# Designing a minibinder for a Citrobacter freundii glycerophosphotransferase

The target is a CDP-glycerol glycerophosphotransferase family protein from Citrobacter freundii, possibly just one domain of it.

Target sequence: MNNSPAVDHRLYQVLAQTSRKKTKNKKRILFFDRDAFADNTKYLYLHMVKNPQLECIWCTWNEAVYDMLQKHHLPVHLLVKNNDETINLLLEAQIAIFCVNPHHSLHKNWSYFACLEGAKHIQLWHGISVKNLVMLPTY

Starting binder: MKVFEITVSKDYEKKVSKHFKKSSLVKVLDENGDLLFSFDASSDKDLDFMADFVEDLVDDGIDFTLKIIEREN

Predicted starting complex, target first:
């Protein structure tokens, strides 16, 4: 039986409101990709993780990506459904960085996307150089 | 069915109690003596109370954690 979207919508609203009000961990920056460790998000993560003043964590649903990053001693969190550690990690994040549309990166669990509504969202456009976006004047 | 649980350290008990004397909030102690507040996610009334409660906790500088308890059927 299909559940009502209104129930999921109310859950989303409550989590999003909680996220917008909760005090953030100023050092915490979370990185997301669909199912890979790839793209501009990977390059930015590898650059930023070198800064000891930041808590840069790669968040993935993919156990193979999780295991690979663990073996290389890189900060990583495995996303699993209905996980209290994940909820509170997301609720307290200062910045969330996505390779593609954030909705698509977390589509499988939109309640986790709601937990990130209070974080600053940075989306790295697929196929568009970040340098070109930053350096492009109004010309 | 979903239930939201907010956990607040027992060290804040007086501050929380003085600030939140609403009859619909149910206080429960966990195994550590920390305060648990439960909200029925299917109840608009409970969700409104939760929103107000979170705002009050933040305004008072009270840290908290959140659980979502999901039951099948």
């Amino acid at each position: 039986m299909n559940n009502s979207p209104a129930v999921d919508h109310r859950l989303y609203q409550v989590l999003a409101q909680t996220s917008r009000k909760k005090t953030k961990n100023k050092k915490r920056i979370l990185f997301f990709d669909r199912d890979a460790f790839a793209d501009n998000t990977k390059y930015l993560y590898l650059h930023m993780v070198k800064n000891p003043q930041l808590e840069c964590i790669w968040c993935t649903w993919n156990e193979a990506v999780y295991d690979m990053l663990q073996k290389h001693h890189l900060p990583v969190h495995l996303l699993v459904k209905n996980n209290d550690e994940t909820i509170n990690l997301l609720l307290e994040a200062q910045i969330a960085i996505f390779c593609v549309n954030p909705h698509h990166s977390l589509h499988k669990n939109w309640s986790y996307f709601a937990c990130l509504e209070g974080a600053k969202h940075i989306q790295l456009w697929h196929g568009i150089s970040v340098k070109n976006l930053v350096m492009l004047p109004t010309y | 069915m979903k239930v939201f649980e907010i956990t607040v350290s027992k060290d804040y008990e007086k501050k929380v109690s003085k600030h939140f004397k609403k009859s619909s909030l149910v206080k429960v102690l966990d195994e550590n003596g920390d305060l648990l507040f439960s909200f029925d996610a299917s109840s608009d009334k409970d969700l409104d109370f939760m929103a107000d409660f979170v705002e009050d906790l933040v305004d008072d500088g009270i840290d908290f954690t959140l659980k979502i308890i999901e039951r099948e059927n």

Every structure and binding outcome described here is a computed prediction, not a measurement.

## The binder's strand 4 and helix 2

Each design mutates the template, meaning the best binder so far. The starting binder has no reliable placement on the target, so its I68, in strand 4, has no assignable partners. Does I68->M strengthen the predicted hold on the target? No, modelled binding gets weaker. The placement is still uncertain, leaving no contacts to explain why.

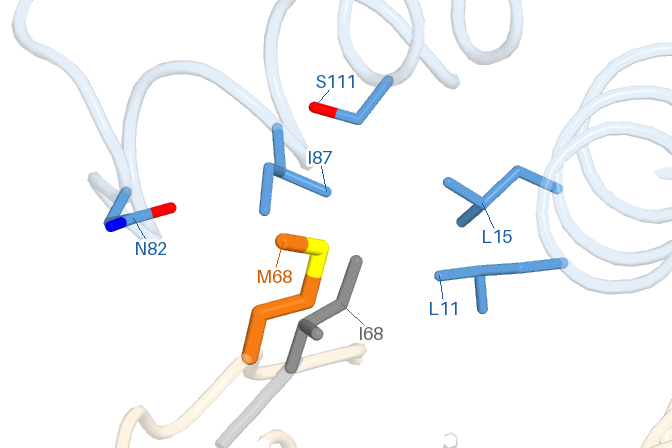
I68->M near target L11, L15 and I87, with the old side chain gray, the new one orange and target residues blue. Each close-up shows one of several predicted models, with close polar atoms joined by dashes; only those that persist from model to model count as bonds in the text.

At that same position, is I68->L a gain-of-affinity mutation? No, predicted affinity is about unchanged, and the binder remains unsettled. Leucine may simply resemble isoleucine more closely than the flexible methionine does. The template keeps I68.

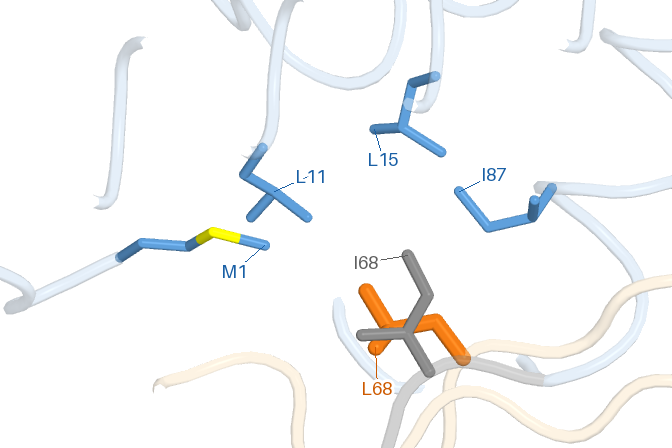
I68->L with target M1, L11, L15 and I87.

The binder's L47 and D48 in helix 2, and E70 in strand 4, also lack known partners. What do L47->F, D48->E and E70->M together do to binding? They are predicted to impair it. No dependable arrangement emerges, and the mutations cannot be judged separately.

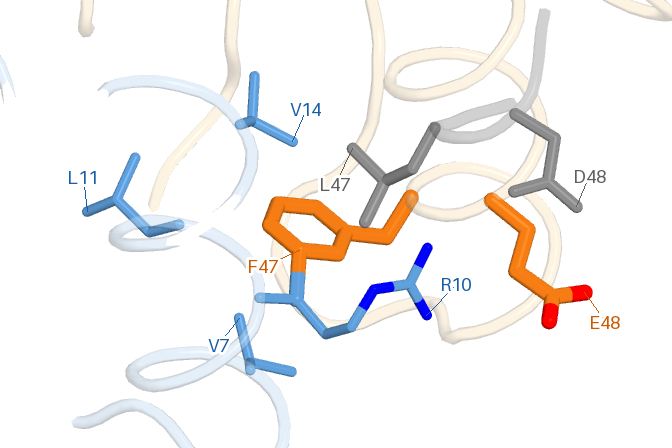
L47->F and D48->E with target V7, R10, L11 and V14.

In which direction does L47->K alone push binding? Downward, the prediction says. The binder still finds no definite position, so any reason is tentative, but a charge may be unwelcome in place of this hydrophobic side chain.

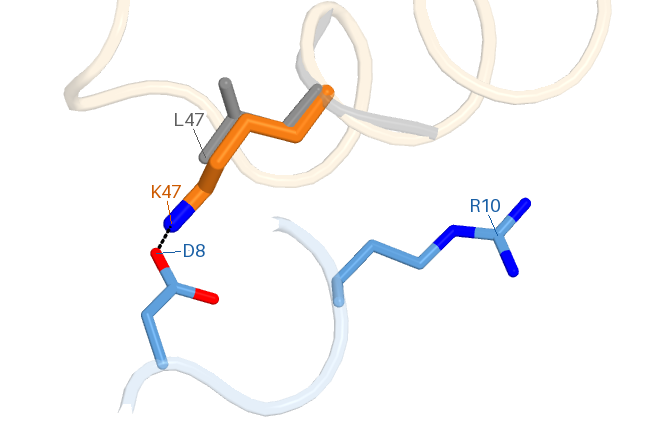
L47->K with target D8 and R10, the old binder overlaid on the new pose.

The binder's T65, in strand 4, likewise has no established contacts. Would T65->K make it bind any differently from the template? Yes, far more strongly in the prediction. The binder now takes a defined position, with K65 lying against the target's N88 and forming a salt bridge with its E92. Lysine's reach and positive charge, both absent in threonine, plausibly anchor the strand. This design becomes the template.

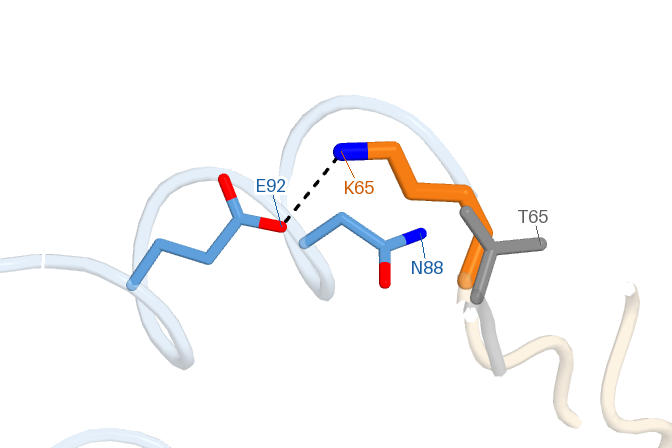
T65->K with target N88 and E92.

In helix 2, the binder's A51 only grazes the target's K21. Does A51->L strengthen the hold? Yes, predicted binding is much stronger. L51 rests against the target's V14 and Q17, probably covering helix surface that alanine's methyl group cannot reach. The template now carries both K65 and L51.

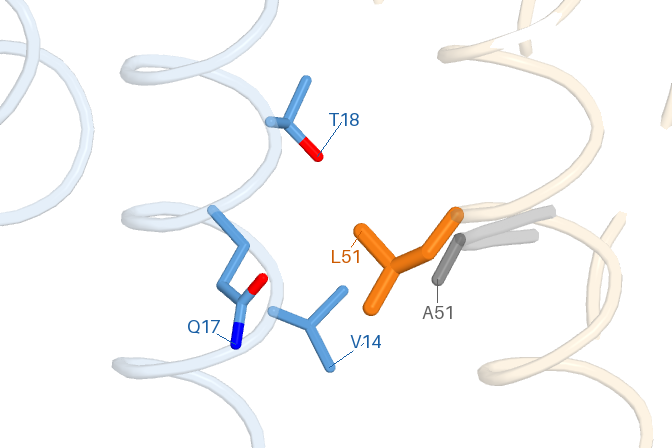
A51->L with target V14, Q17 and T18.

## The binder's strands and loops

The binder's F4, in strand 1, meets target L11, V14 and L15. Its loop residue F64 touches target T18 and K22, with a backbone hydrogen bond to K22. Its L66, in strand 4, contacts target I87 and L91, with a backbone hydrogen bond to N88.

Do F4->L, F64->P and L66->I add up to a gain in affinity? No, predicted affinity falls sharply, and the binder loses its defined position. Proline restricts the backbone and lacks an amide hydrogen, which could disturb the loop, but this design isolates no single cause.

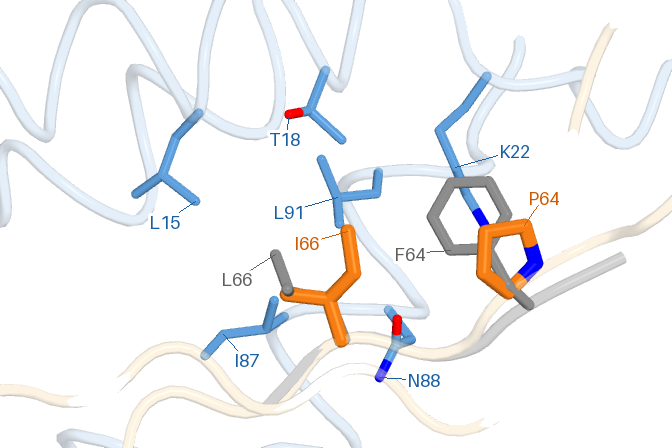
L66->I and F64->P with target L15, T18, K22, I87, N88 and L91.

The binder's loop residue D63 forms a salt bridge with target K22, while lying near the like-charged E92. With F4 and L66 placed as before, how do F4->W, D63->H and L66->F affect binding? They impair it severely in the model, and no reliable complex remains. Larger rings may crowd the hydrophobic contacts, and histidine gives up the negative charge facing K22; either could matter.

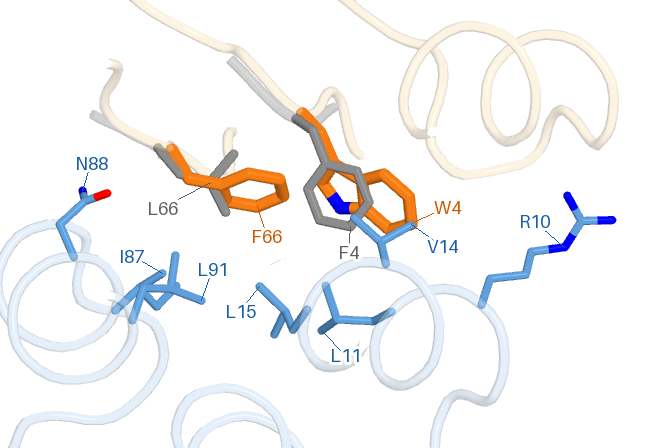
L66->F and F4->W with target R10, L11, V14, L15, I87, N88 and L91.

The binder's S42 sits in a loop and has no lasting contact with the target. Which way does S42->A push binding? Nowhere much; the prediction stays put. A42 just brushes the target's R10, suggesting a peripheral position where the hydroxyl matters little. The template retains serine.

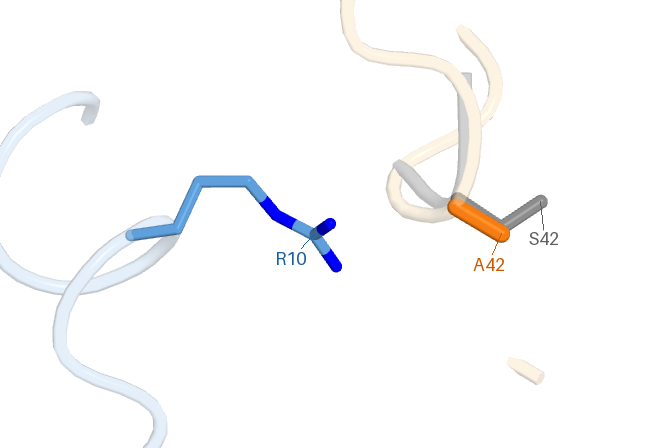
S42->A with target R10.

## Helix 2 and the surrounding interface

The binder's M50, in helix 2, lies against target V14. Would M50->H change how well it binds? Yes, it is predicted to bind far more weakly. H50 keeps the V14 contact and adds a hydrogen bond to target T18. The binder also gains a backbone hydrogen bond from S42 to target R10 and a contact from L47 to target Q13.

However, the binder's V54 leaves target T18, and its L66 leaves target I87. The interface seems to shift, and the new bonds may not repay the lost packing.

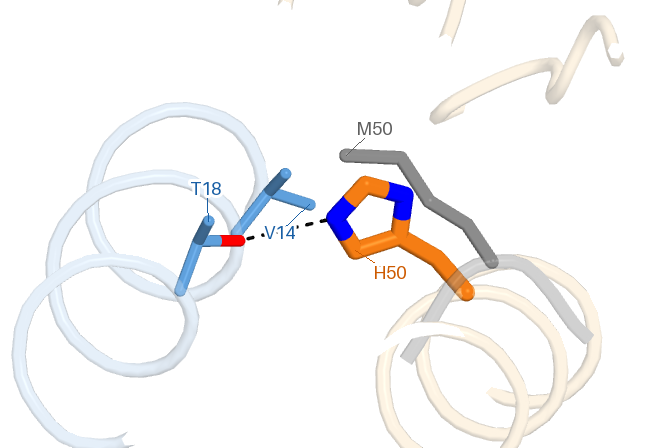
M50->H with target V14 and T18.

In helix 2, the binder's L51 touches target V14 and Q17, and its V54 touches target T18 and K21. Its D63 pairs with target K22, close to E92. Do L51->F, V54->L and D63->K strengthen the hold? No, computed binding gets much weaker and the placement becomes uncertain. Added bulk could push the helices apart, while K63 could repel K22 despite suiting E92. These effects are not separable here.

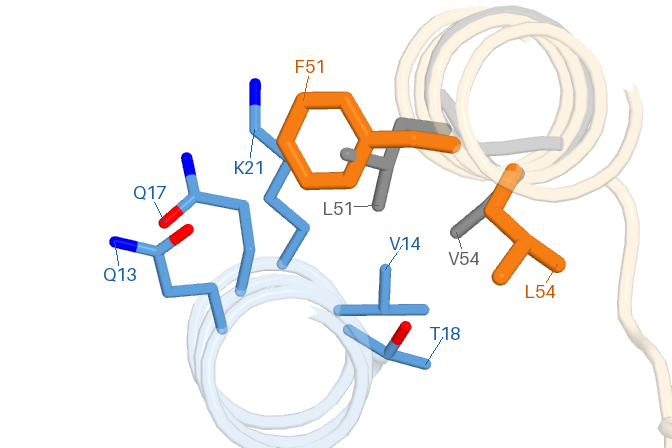
L51->F and V54->L with target Q13, V14, Q17, T18 and K21.

The binder's F4 covers target L11, V14 and L15, its D44 in helix 2 forms a salt bridge with target R10, and its K67 in strand 4 leans on target D84. Is F4->Y with D44->H and K67->R a gain-of-affinity combination? No, it greatly reduces predicted affinity, leaving no trustworthy arrangement. Possible causes include a hydroxyl among nonpolar groups and the loss of R10's acidic partner.

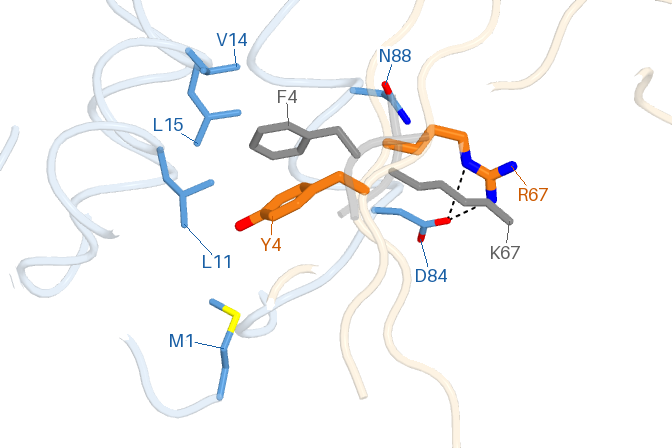
F4->Y and K67->R with target M1, L11, V14, L15, D84 and N88.

The binder's L35 in strand 3 and F49 in helix 2 make no persistent target contact, while its M50 touches target V14. What do L35->A, F49->R and M50->Y do to binding? They are predicted to improve it, and all three enter the template. A35 and R49 stay off the target. Y50 retains V14 and hydrogen-bonds to target T18, although the binder's V54 loses its T18 contact.

Histidine also bonded to T18 and fared badly, so that bond alone is no explanation. Tyrosine's larger ring may fit better, but the other two mutations could contribute indirectly.

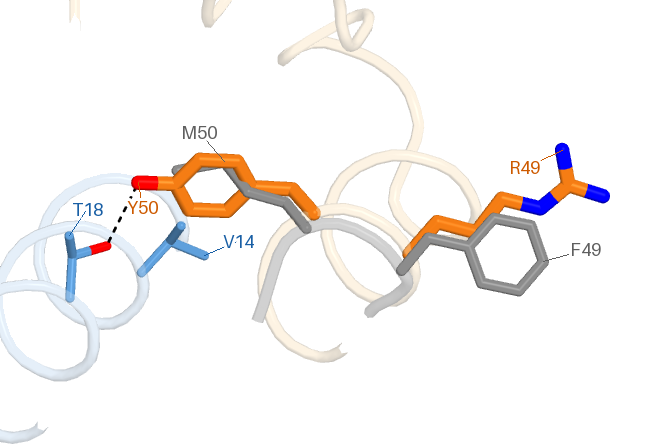
M50->Y and F49->R with target V14 and T18.

## Nonpolar side chains across the interface

In this template, the binder's I68 contacts target L15 and I87. In which direction does I68->M push binding now? Downward again, by prediction. M68 keeps I87 but loses L15, and the binder's L51 comes away from target V14. New backbone hydrogen bonds from binder A41 and S42 to target R10, and a contact from binder L47 to target Q13, apparently fail to compensate. A compact, branched side chain seems better suited here.

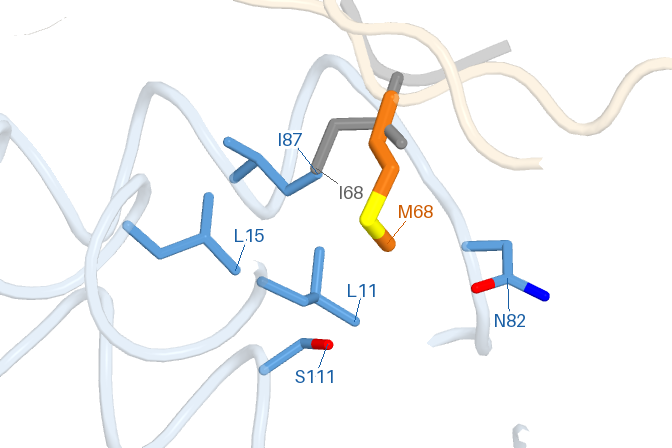
I68->M with target L11, L15, N82, I87 and S111.

The binder's L47 nestles against target R10, L11 and V14. Would L47->Y leave it binding any differently? Yes, more weakly in the model. Y47 keeps R10 and V14 but no longer touches L11. Together with the earlier lysine result, this suggests that the spot prefers a moderately sized, nonpolar side chain. L47 stays.

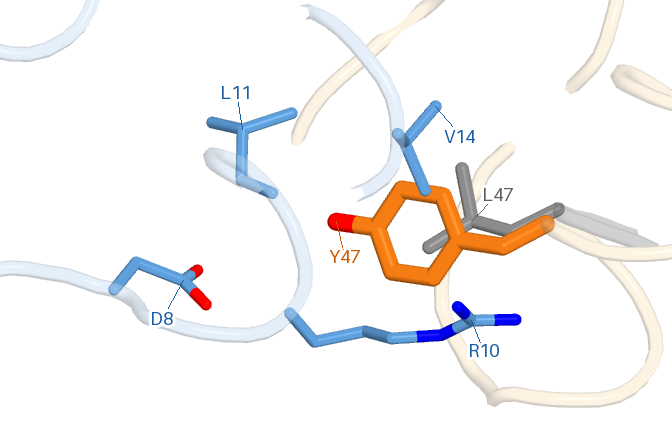
L47->Y with target D8, R10, L11 and V14.

The binder's F64 now rests on target K22 and hydrogen-bonds to it through the backbone. Does F64->W strengthen the hold? No, predicted binding stays roughly where it is. W64 preserves those interactions and reaches target T18, but the binder's V54 and V58 lose touch with target K21. The gain and losses may cancel, and the template keeps F64.

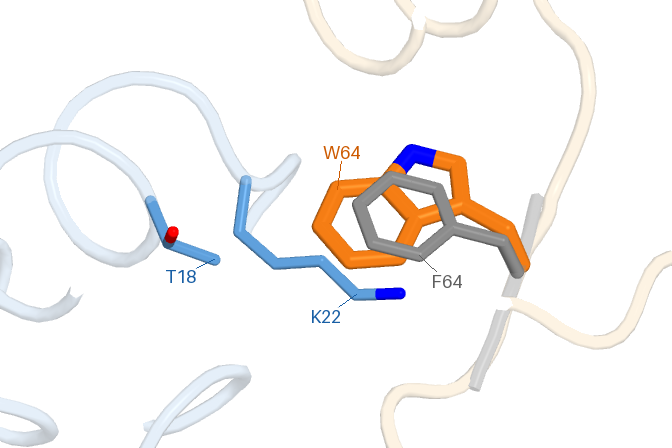
F64->W with target T18 and K22.

The binder's F4 still spans target L11, V14 and L15. Is F4->L by itself a gain-of-affinity mutation? No, computed affinity is essentially unchanged, so F4 remains. L4 touches only L11, suggesting that the ring's wider reach is dispensable. That points toward F64->P or L66->I in the earlier triple mutant, although the template has since changed.

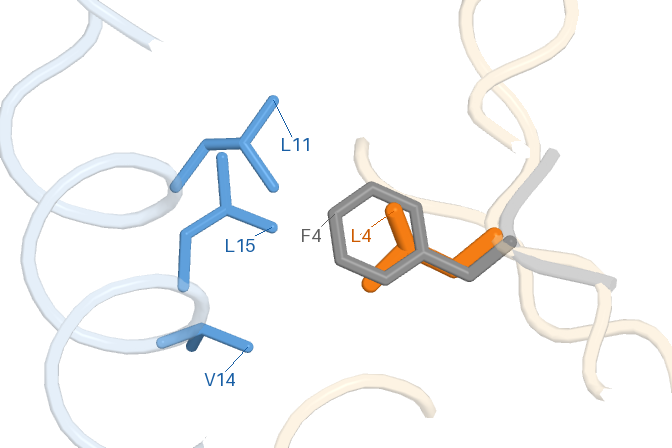
F4->L with target L11, V14 and L15.

Alongside F4 on that patch, the binder's Y50 contacts target V14 and bonds to T18, while its L51 meets target V14 and Q17. How do F4->Y, Y50->I and L51->Y bear on binding? They are predicted to impair it greatly, and the binder has no dependable placement. Isoleucine cannot make the side-chain bond to T18, and the new tyrosines may be too bulky or polar, but none can be singled out.

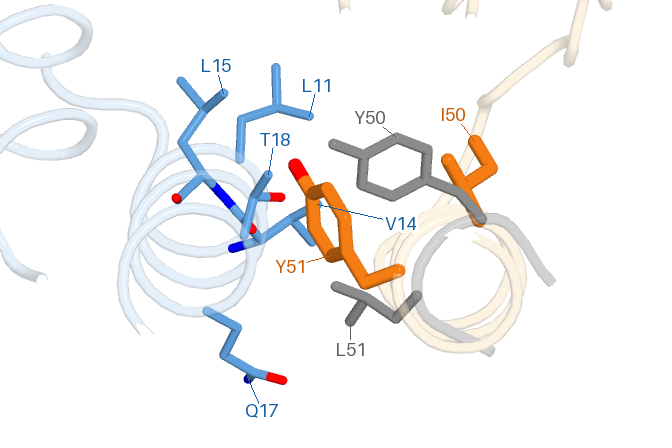
L51->Y and Y50->I with target L11, V14, L15, Q17 and T18, the variant overlaid on the earlier design's pose.

The binder's L66 lies against target I87 and L91, its backbone bonded to target N88. Which way does L66->Q push binding? Steeply downward in the prediction. Q66 keeps these contacts, though the binder's D63 loses its salt bridge to target K22. The contacts only partly explain so large a drop; burying a polar amide against hydrophobic residues is a likely added cost.

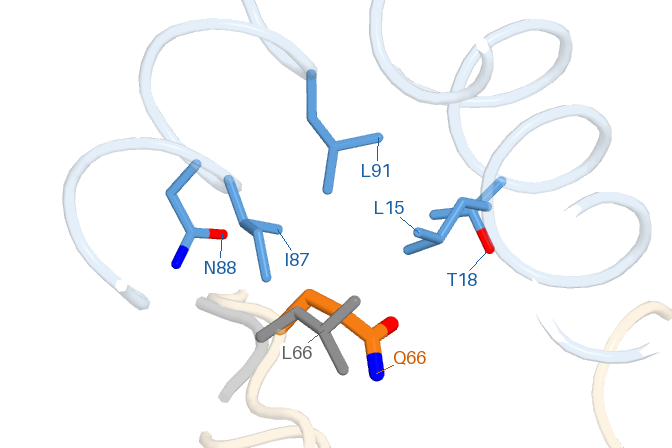
L66->Q with target L15, T18, I87, N88 and L91.

## What the target wants from a binder

The best design overall carries L35->A, F49->R, M50->Y, A51->L and T65->K. It has a confidently modelled interface and is predicted to bind far better than the starting binder.

Final binder: MKVFEITVSKDYEKKVSKHFKKSSLVKVLDENGDALFSFDASSDKDLDRYLDFVEDLVDDGIDFKLKIIEREN

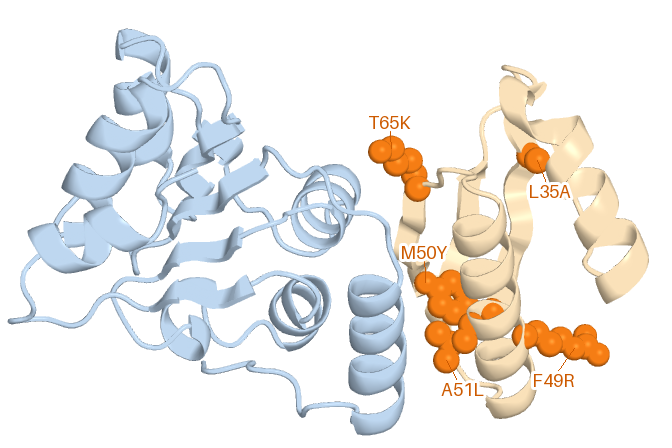
The final complex, with the target pale blue, the binder pale orange and side chains that differ from the start as orange spheres.

The predictions favor nonpolar cover for the target's L11, V14, L15, I87 and L91. On the binder, that means leucine at 47, 51 and 66, isoleucine at 68, and phenylalanine or leucine at 4. Tyrosine at 50 joins this packing to a hydrogen bond with target T18, though its benefit is seen only in combination. Position 64 accepts phenylalanine or tryptophan against target K22.

Around this core, the predictions favor complementary charges, most clearly binder K65 opposite target E92. The modelled complex also pairs binder D44 and D48 with target R10, E55 with K21, and D63 with K22, though none is tested alone. Backbone hydrogen bonds from binder positions 64 and 66 to target K22 and N88 appear worth preserving.

The predictions argue against lysine or tyrosine at binder position 47, histidine at 50, glutamine at 66 and methionine at 68. Aromatic rings at 51 and 66, tyrosine or tryptophan at 4, proline at 64 and loss of the acids at 44 or 63 are suspect, but occur only alongside other mutations. Above all, they favor keeping the hydrophobic packing intact over adding hydrogen bonds at its expense.